# Side-chain substitutions in a nanobody against ZapE

The starting design is a 112-residue nanobody that sits against β-strands of its target, the cell division protein ZapE from Pseudomonadota.

Target sequence: MGNAGRWRWCDLPVPRAVGGIARLSFDELCVAARGAADYLALAQHFHTLFIDNIPRLRTDKRNEAVRFVTLIDALYEHKVKLVASADGEPDALYPAGDGAFEFERTVSRLMEMRAQHYLALPHLGRSD

Starting nanobody: EVQLVESGGGLVQAGGSLRLSCVASGITVGNTVIAWYRQPPGNERDWVATIYGGSIRYADSVKGRFTVSRDNAKNTLYLQMNSLEPEDTATYYCWDFYNDIWGQGTLVTVSS

Modelled complex:
Amino acid sequence: MGNAGRWRWCDLPVPRAVGGIARLSFDELCVAARGAADYLALAQHFHTLFIDNIPRLRTDKRNEAVRFVTLIDALYEHKVKLVASADGEPDALYPAGDGAFEFERTVSRLMEMRAQHYLALPHLGRSD
Amino acid sequence: EVQLVESGGGLVQAGGSLRLSCVASGITVGNTVIAWYRQPPGNERDWVATIYGGSIRYADSVKGRFTVSRDNAKNTLYLQMNSLEPEDTATYYCWDFYNDIWGQGTLVTVSS
């Protein structure tokens, strides 16, 4: 089945999608109250995800940083291709604050997700 | 500004072939997600195919009959339609996924 119609799991709306490709903003994914089940559903369904407007997170944005870490873990585990616009390189996105040291794994995964060997991997999603 | 212009539609007998073109400006077709949709008379738009880089996906109803290709030098996408059936009668559109821009469409009529 193509992706011409709306599809929702776990109450996460995906307003722009086609052919296994989705576009969402950082705010829709990480500022809104989302959890691991939402990110797993995205990673299993979409082979490519566009994420708009990833900010540099200040030290008081721990919840958003944790959600972003959870999201990237799910995408990475399923070999989802990521196309992002962001206010900085991965290592500048959450450099200080609670959990900043743990965020370094997410930085490493984002760097790997840009590499040609990752982009060549098949998506590890559910067949519909 | 982004513009998409479809062409190549027309009247064709069942079993025949047509090739549609989608000429883009304001974007580079090799760097973006573009889809073909079709709107049968009196119906909603239906997804036909999507191309992004080397990845192409097709609706089940057109697999094996339709092929998308790209000419980067002409900034143009093609939809090669073979083994056409009357049910393929529709206005065909190309769509820029990221910018939400549609072309004006090209009509394909398949007669029996």
């Amino acid at each position: 089945m193509g992706n011409a119609g709306r599809w929702r799991w776990c109450d996460l709306p995906v307003p722009r999608a086609v052919g296994g490709i989705a576009r969402l903003s950082f705010d829709e994914l990480c500022v809104a109250a989302r959890g691991a089940a939402d990110y797993l559903a995205l990673a299993q369904h979409f082979h490519t995800l566009f994420i708009d407007n990833i900010p540099r997170l200040r030290t008081d944005k721990r919840n958003e940083a944790v959600r972003f870490v959870t999201l990237i873990d799910a995408l990475y585990e399923h070999k989802v291709k990521l196309v992002a616009s962001a206010d900085g390189e991965p290592d500048a996105l959450y450099p200080a604050g609670d959990g900043a040291f743990e965020f370094e794994r997410t930085v490493s995964r984002l760097m790997e997700m840009r590499a040609q060997h990752y982009l060549a991997l098949p998506h590890l999603g559910r067949s519909d | 500004e982004v513009q998409l212009v479809e062409s190549g539609g027309g009247l064709v007998q069942a079993g025949g072939s047509l090739r549609l073109s989608c000429v883009a400006s304001g974007i580079t077709v090799g760097n973006t997600v573009i889809a073909w949709y079709r709107q049968p008379p009196g119906n909603e738009r239906d997804w036909v195919a999507t191309i992004y880089g080397g990845s192409i996906r097709y609706a089940d109803s057109v697999k094996g009959r339709f092929t998308v290709s790209r000419d980067n030098a002409k900034n143009t996408l093609y939809l090669q339609m073979n083994s056409l059936e009357p049910e393929d009668t529709a206005t065909y559109y190309c769509w820029d996924f990221y910018n939400d821009i549609w072309g004006q469409g090209t009509l394909v009529t398949v007669s029996s």

All structures, and the effect of every substitution, are inferred from computer predictions rather than measured. Numbering is sequential along each chain and follows no antibody scheme.

Binder residues Y37, W47, T50 and W95 gather around target V18, while binder V33 and Y52 cover target I21 and F50. From CDR3, F97 and Y98 lie against the strands and make backbone hydrogen bonds, and D100 forms a salt bridge with target R16. Each mutant is built on, and compared with, the best design so far, called the reference.

## T50→N and F97→I

T50 in CDR2 touches target V18. F97 spreads across target R16, A17, V18, I21, A22, R23 and F50. If T50→N and F97→I are introduced, the predicted verdict for binding is severe impairment. No reliable pose emerges. Isoleucine may cover the strands less well than a flat ring, but its effect cannot be separated from the asparagine's.

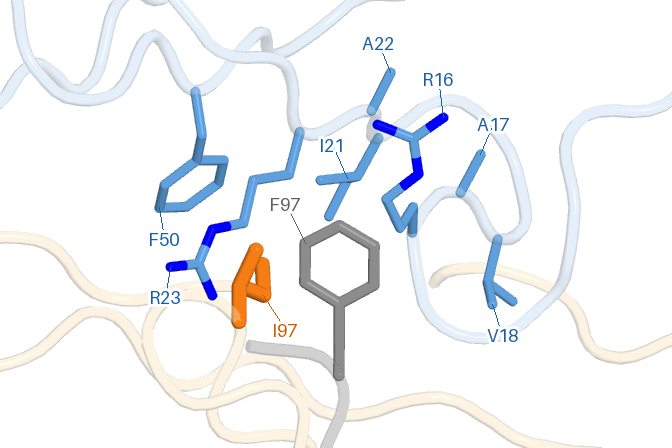
F97→I, with the old side chain gray, the new one orange, and target residues including V18, I21 and F50 blue. Dashes in these pictures mark polar contacts in a single prediction; the text follows the consensus of the predictions, so the two can differ.

## F97→I and D100→Y

F97→I again removes the ring lying across the strands, while D100→Y removes the charged partner of target R16. If both were made, predicted binding would be badly compromised. The model cannot place the nanobody with confidence, and either loss could be responsible.

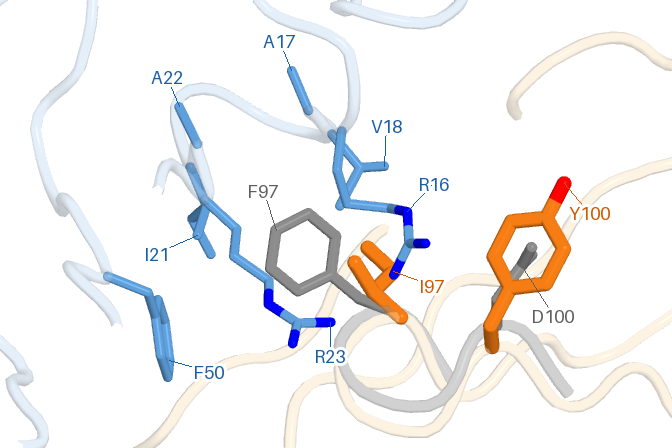
F97→I and D100→Y laid onto the earlier design's pose, near target R16, V18, R23 and F50.

## T50→Y and R57→N

Both positions lie in CDR2, where T50 meets target V18 and R57 grazes target G19, G20 and H47. For this mutant, predicted affinity is similar to the reference's, so neither substitution is kept. Y50 contacts target V18 and I21 and hydrogen-bonds to H47, while binder Y37 loses target V18. The gains and losses may cancel.

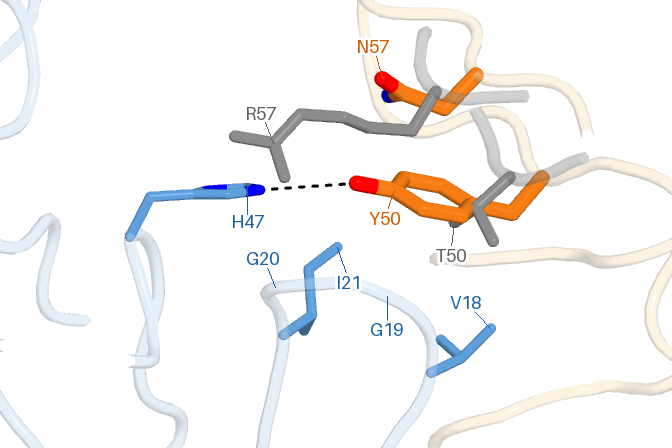
T50→Y and R57→N beside target V18, G19, G20, I21 and H47.

## Y98→F

Y98→F removes a hydroxyl. The tyrosine rests on target R23, F50 and D52, hydrogen-bonds to D52, and makes backbone hydrogen bonds to R16 and R23. By the model's reckoning, the mutant binds about as well as the reference, which stays in place. F98 retains the packing on target R23 and F50 and the backbone bond to R23. The lost bonds to D52 and R16 therefore seem to bring little net benefit.

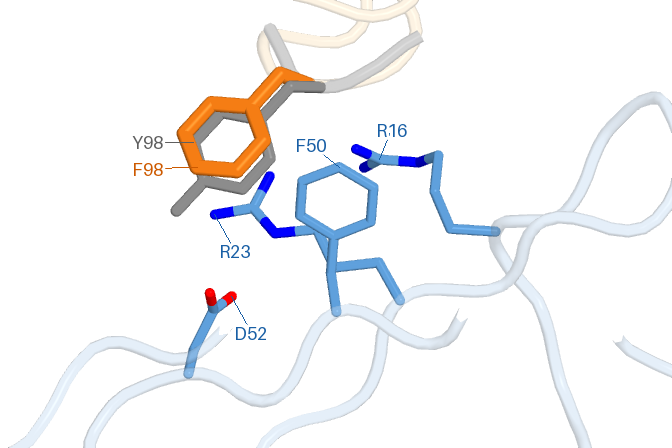
Y98→F among target R16, R23, F50 and D52.

## D100→Y

Here D100→Y stands alone, replacing the aspartate that pairs with target R16. The mutant is expected to bind far less tightly than the reference. It has no dependable pose. A neutral tyrosine cannot form the salt bridge, which suggests that the charge matters, although added bulk may also hurt.

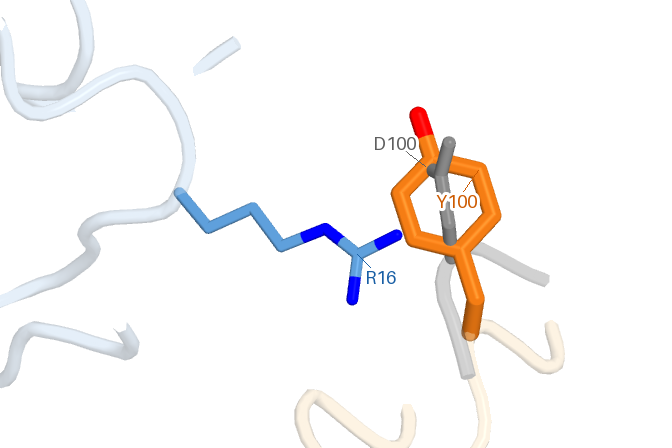
D100→Y next to target R16.

## A35→Y

A35 in CDR1 makes only glancing contact with target V18. If A35→Y is introduced, the computed verdict is a large impairment of binding, with the nanobody's placement uncertain. Light contact need not mean spare room: several binder side chains already surround target V18, and a tyrosine probably crowds them.

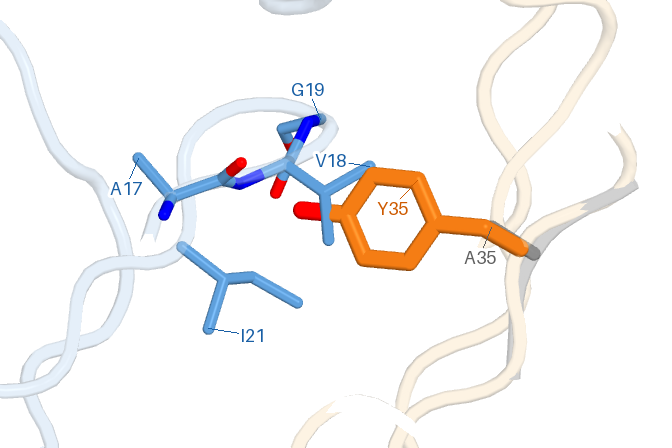
A35→Y superimposed on the earlier design's pose, with target A17, V18, G19 and I21.

## F97→Y, Y98→H and D100→G

These CDR3 residues together cover target R16 through V18, I21 through R23, F50 and D52. If all three substitutions were made, modelled binding would suffer greatly. No trustworthy complex results. Two rings become more polar and the salt bridge is removed, but the blame cannot be divided among them.

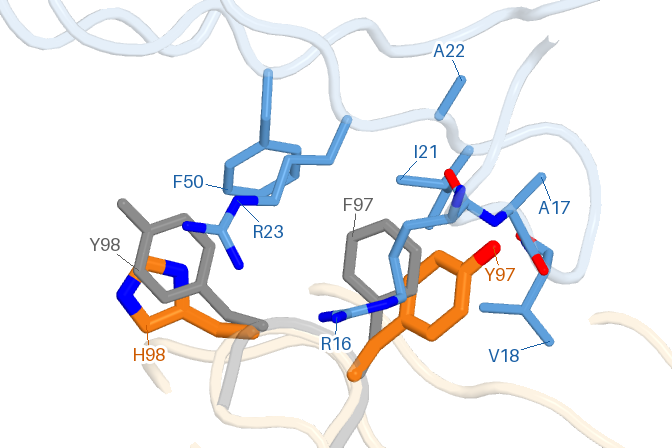
F97→Y and Y98→H, with target R16, V18, I21, R23 and F50.

## R57→L

R57→L puts a hydrophobic side chain where arginine skims target G19, G20 and H47. Predicted affinity is far lower than the reference's, and the pose is unresolved. Such faint contacts do not explain so large a loss. Asparagine is tolerated here alongside T50→Y, so polarity may matter more than charge.

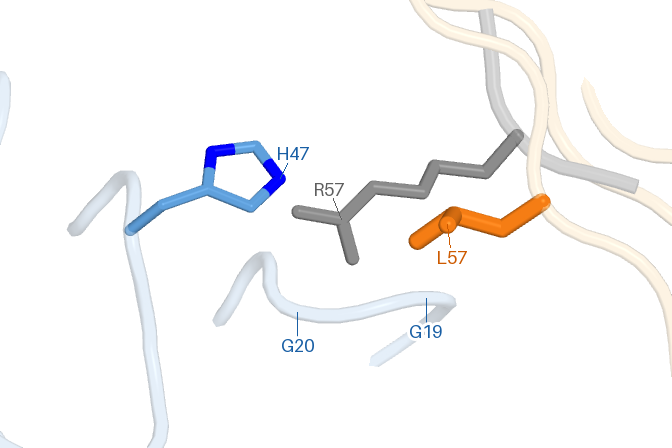
R57→L near target G19, G20 and H47.

## F97→L and Y98→S

This pair removes both CDR3 rings that lie against target R23 and F50. By the model's reckoning, the mutant is a much weaker binder than the reference. It finds no convincing position on the target. Leucine and a small polar serine plausibly leave too little nonpolar surface against the strands.

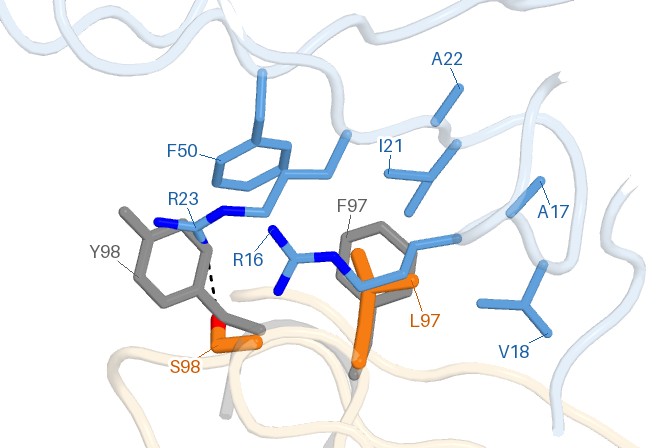
F97→L and Y98→S facing target R16, V18, I21, R23 and F50.

## F97→W

F97→W enlarges the ring that spans target R16 to V18, I21 to R23, and F50. In the model, this mutant should bind about as well as the reference, and it is not adopted. W97 keeps the same contacts, but binder Y37 and W47 lose target V18, and binder W95 loses target R16. The larger aromatic seems to fit at some cost to its neighbours.

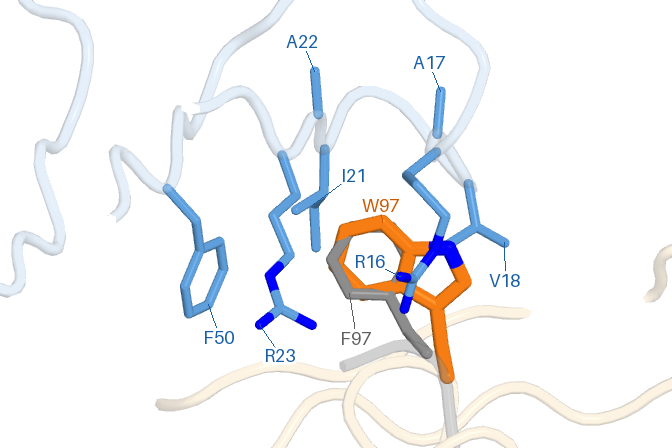
F97→W against target R16, A17, V18, I21, A22, R23 and F50.

## Y98→L

Y98 leans on target R23, F50 and D52, with hydrogen bonds to R16, R23 and D52. If Y98→L is introduced, the predicted verdict for binding is improvement, and this mutant becomes the reference.

L98 still meets target R23 and F50 and keeps the backbone bond to R23. Elsewhere, binder W95 loses target R16, and binder F97 loses target I21 and F50. The contacts alone do not explain the gain. Together with Y98→F, the result suggests that nonpolar packing is what this position chiefly supplies.

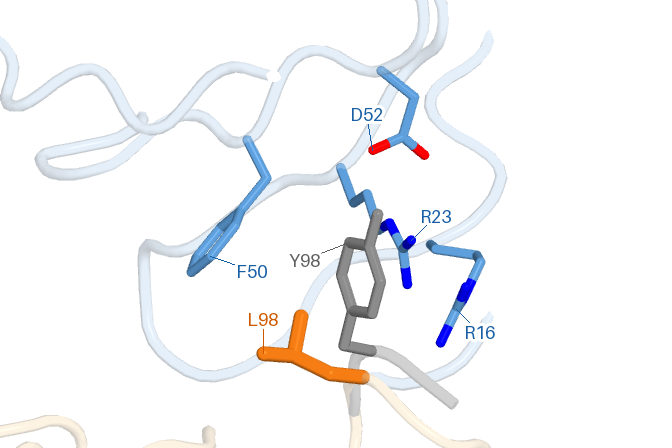
Y98→L beside target R16, R23, F50 and D52.

## Y52→L

In the new reference, Y52 of CDR2 covers target I21, T48 and F50. If Y52→L were made, computed binding would be severely compromised. L52 reaches the same residues, while target I21 loses binder V33 and regains binder F97. Touching the same partners does not guarantee an equal fit, and a branched leucine probably matches this surface less well than a flat ring.

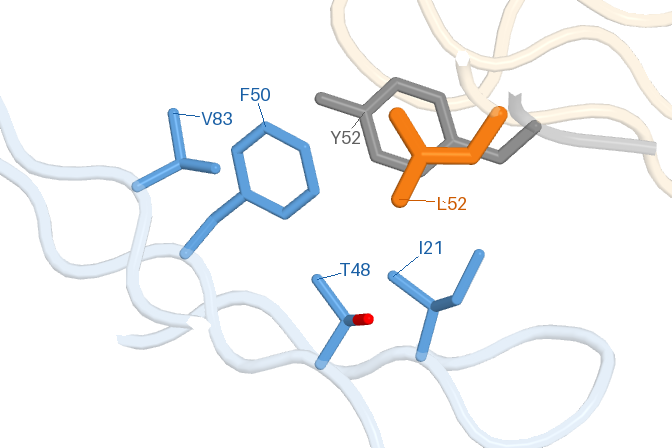
Y52→L with target I21, T48, F50 and V83.

## A35→I and Y52→G

A35 lies just within reach of target V18, and Y52 rests on target I21, T48 and F50. For the double mutant, predicted affinity is far below the reference's. No clear binding mode remains. Adding bulk at 35 and removing the ring at 52 each echo an unfavorable single substitution, so both may contribute.

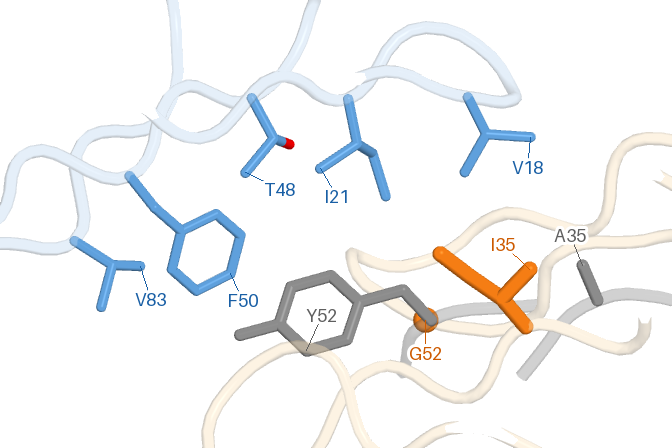
Y52→G and A35→I near target V18, I21, T48, F50 and V83.

## T50→W and R57→K

T50 contacts target V18, and in this reference R57 lies against target H47. By the model's reckoning, T50→W with R57→K gives a far weaker binder, whose pose is in doubt. Lysine keeps the charge but lacks arginine's flat guanidinium group. Tryptophan may be too large even where tyrosine can fit. Neither explanation is tested alone.

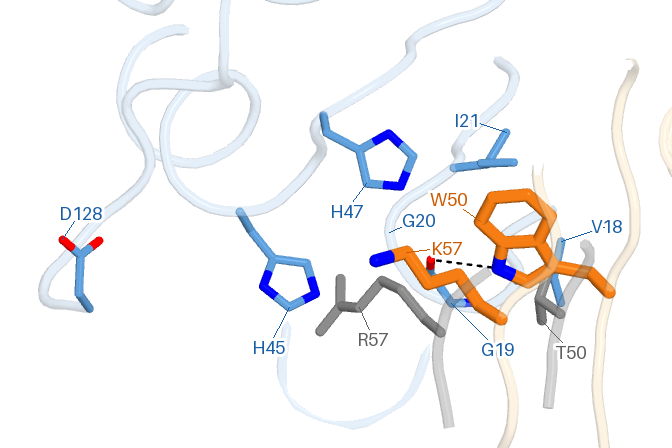
T50→W and R57→K, with target residues including V18, G19, I21 and H47.

## V33→F and R57→H

V33 in CDR1 sits on target I21 and F50, while R57 meets target H47. The mutant carrying V33→F and R57→H is expected to bind much less tightly than the reference. The model settles on no firm arrangement. Phenylalanine might crowd the patch shared with binder Y52, though losing the arginine could equally be the cause.

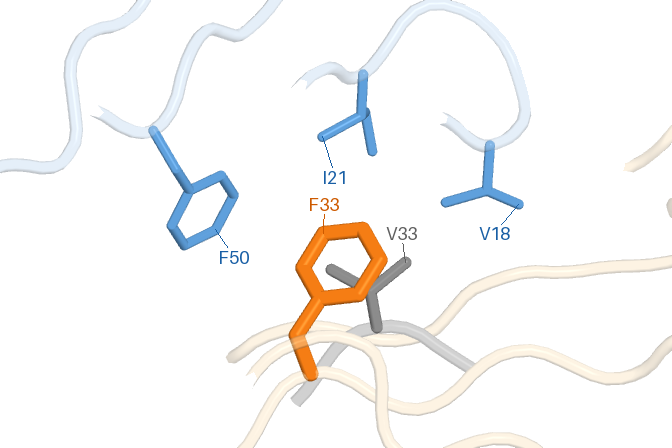
V33→F beside target V18, I21 and F50.

## Y52→F and G53→R

Y52 covers target I21, T48 and F50, and its neighbour G53 has no lasting contact with the target. If Y52→F and G53→R are introduced, the modelled verdict is improved binding. Both join L98 in the new reference.

F52 keeps the tyrosine's partners and adds target V83, which R53 also brushes. A ring without a hydroxyl may suit this largely nonpolar patch better. Replacing glycine could also stiffen the loop, so the credit belongs to the pair.

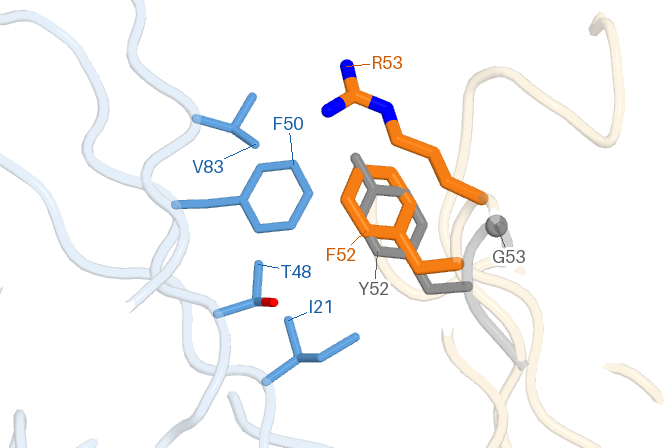
Y52→F and G53→R against target I21, T48, F50 and V83.

## S55→Y, W95→I and L98→F

S55 in CDR2 only grazes target H47. In CDR3, W95 touches target V18, while L98 contacts target F50 and makes a backbone hydrogen bond to R23. If these three substitutions were made, predicted binding would improve, and all three are carried forward.

Y55 lies against target H47 and K81 and hydrogen-bonds to the backbone of target L119. F98 spreads over target R16, I21, R23 and F50, without the backbone bond. I95 has no persistent target contact, binder Y37 leaves target V18, and binder F97 loses both its packing and its backbone bond with target R16. The new aromatic contacts may outweigh these losses, but no substitution is isolated. Phenylalanine at 98 makes little difference in the starting design, so its value may depend on its surroundings.

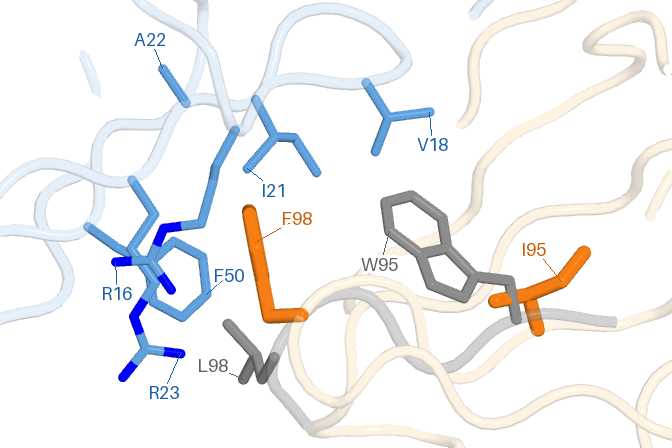
L98→F and W95→I among target R16, V18, I21, A22, R23 and F50.

## The final design and what ZapE favors

The best design overall carries Y52→F, G53→R, S55→Y, W95→I and Y98→F relative to the start. It is predicted to bind far better than the starting nanobody, and its interface is modelled with confidence.

Final nanobody: EVQLVESGGGLVQAGGSLRLSCVASGITVGNTVIAWYRQPPGNERDWVATIFRGYIRYADSVKGRFTVSRDNAKNTLYLQMNSLEPEDTATYYCIDFFNDIWGQGTLVTVSS

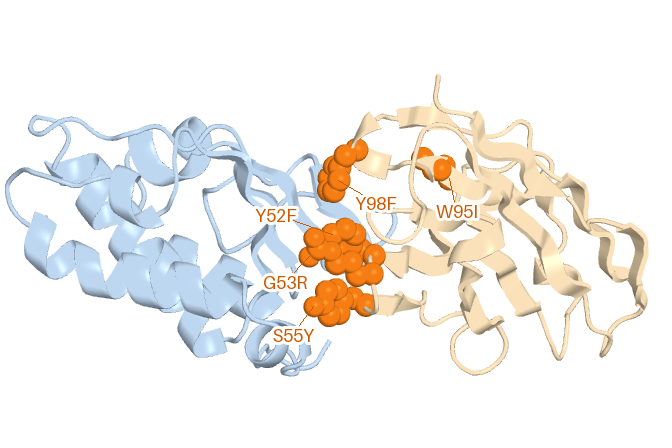
The whole final complex, with the target pale blue, the binder pale orange, and side chains that differ from the start as orange spheres.

The predictions favor nonpolar cover for the target's strands. Binder V33, F52 and F98 converge on target I21 and F50, while binder F97 and W47 hold target V18. Positions 52 and 97 appear to want aromatic rings, although the ring at 97 is only ever removed alongside other changes. Position 98 accepts leucine or phenylalanine and needs no hydroxyl. Around target H47, the favored design offers Y55 and R57, which combine packing surface with polar groups, and binder T50 sits nearby on target G19.

The predictions argue against a bulky residue at binder position 35, leucine at 52 or 57, and tyrosine in place of D100. Neither A35 nor D100 is among the final design's main contacts, yet a single substitution at either sharply weakens predicted binding in the starting design. The favored course is to keep 35 small, 57 polar and 100 acidic while refining the fit of the rings against the strands.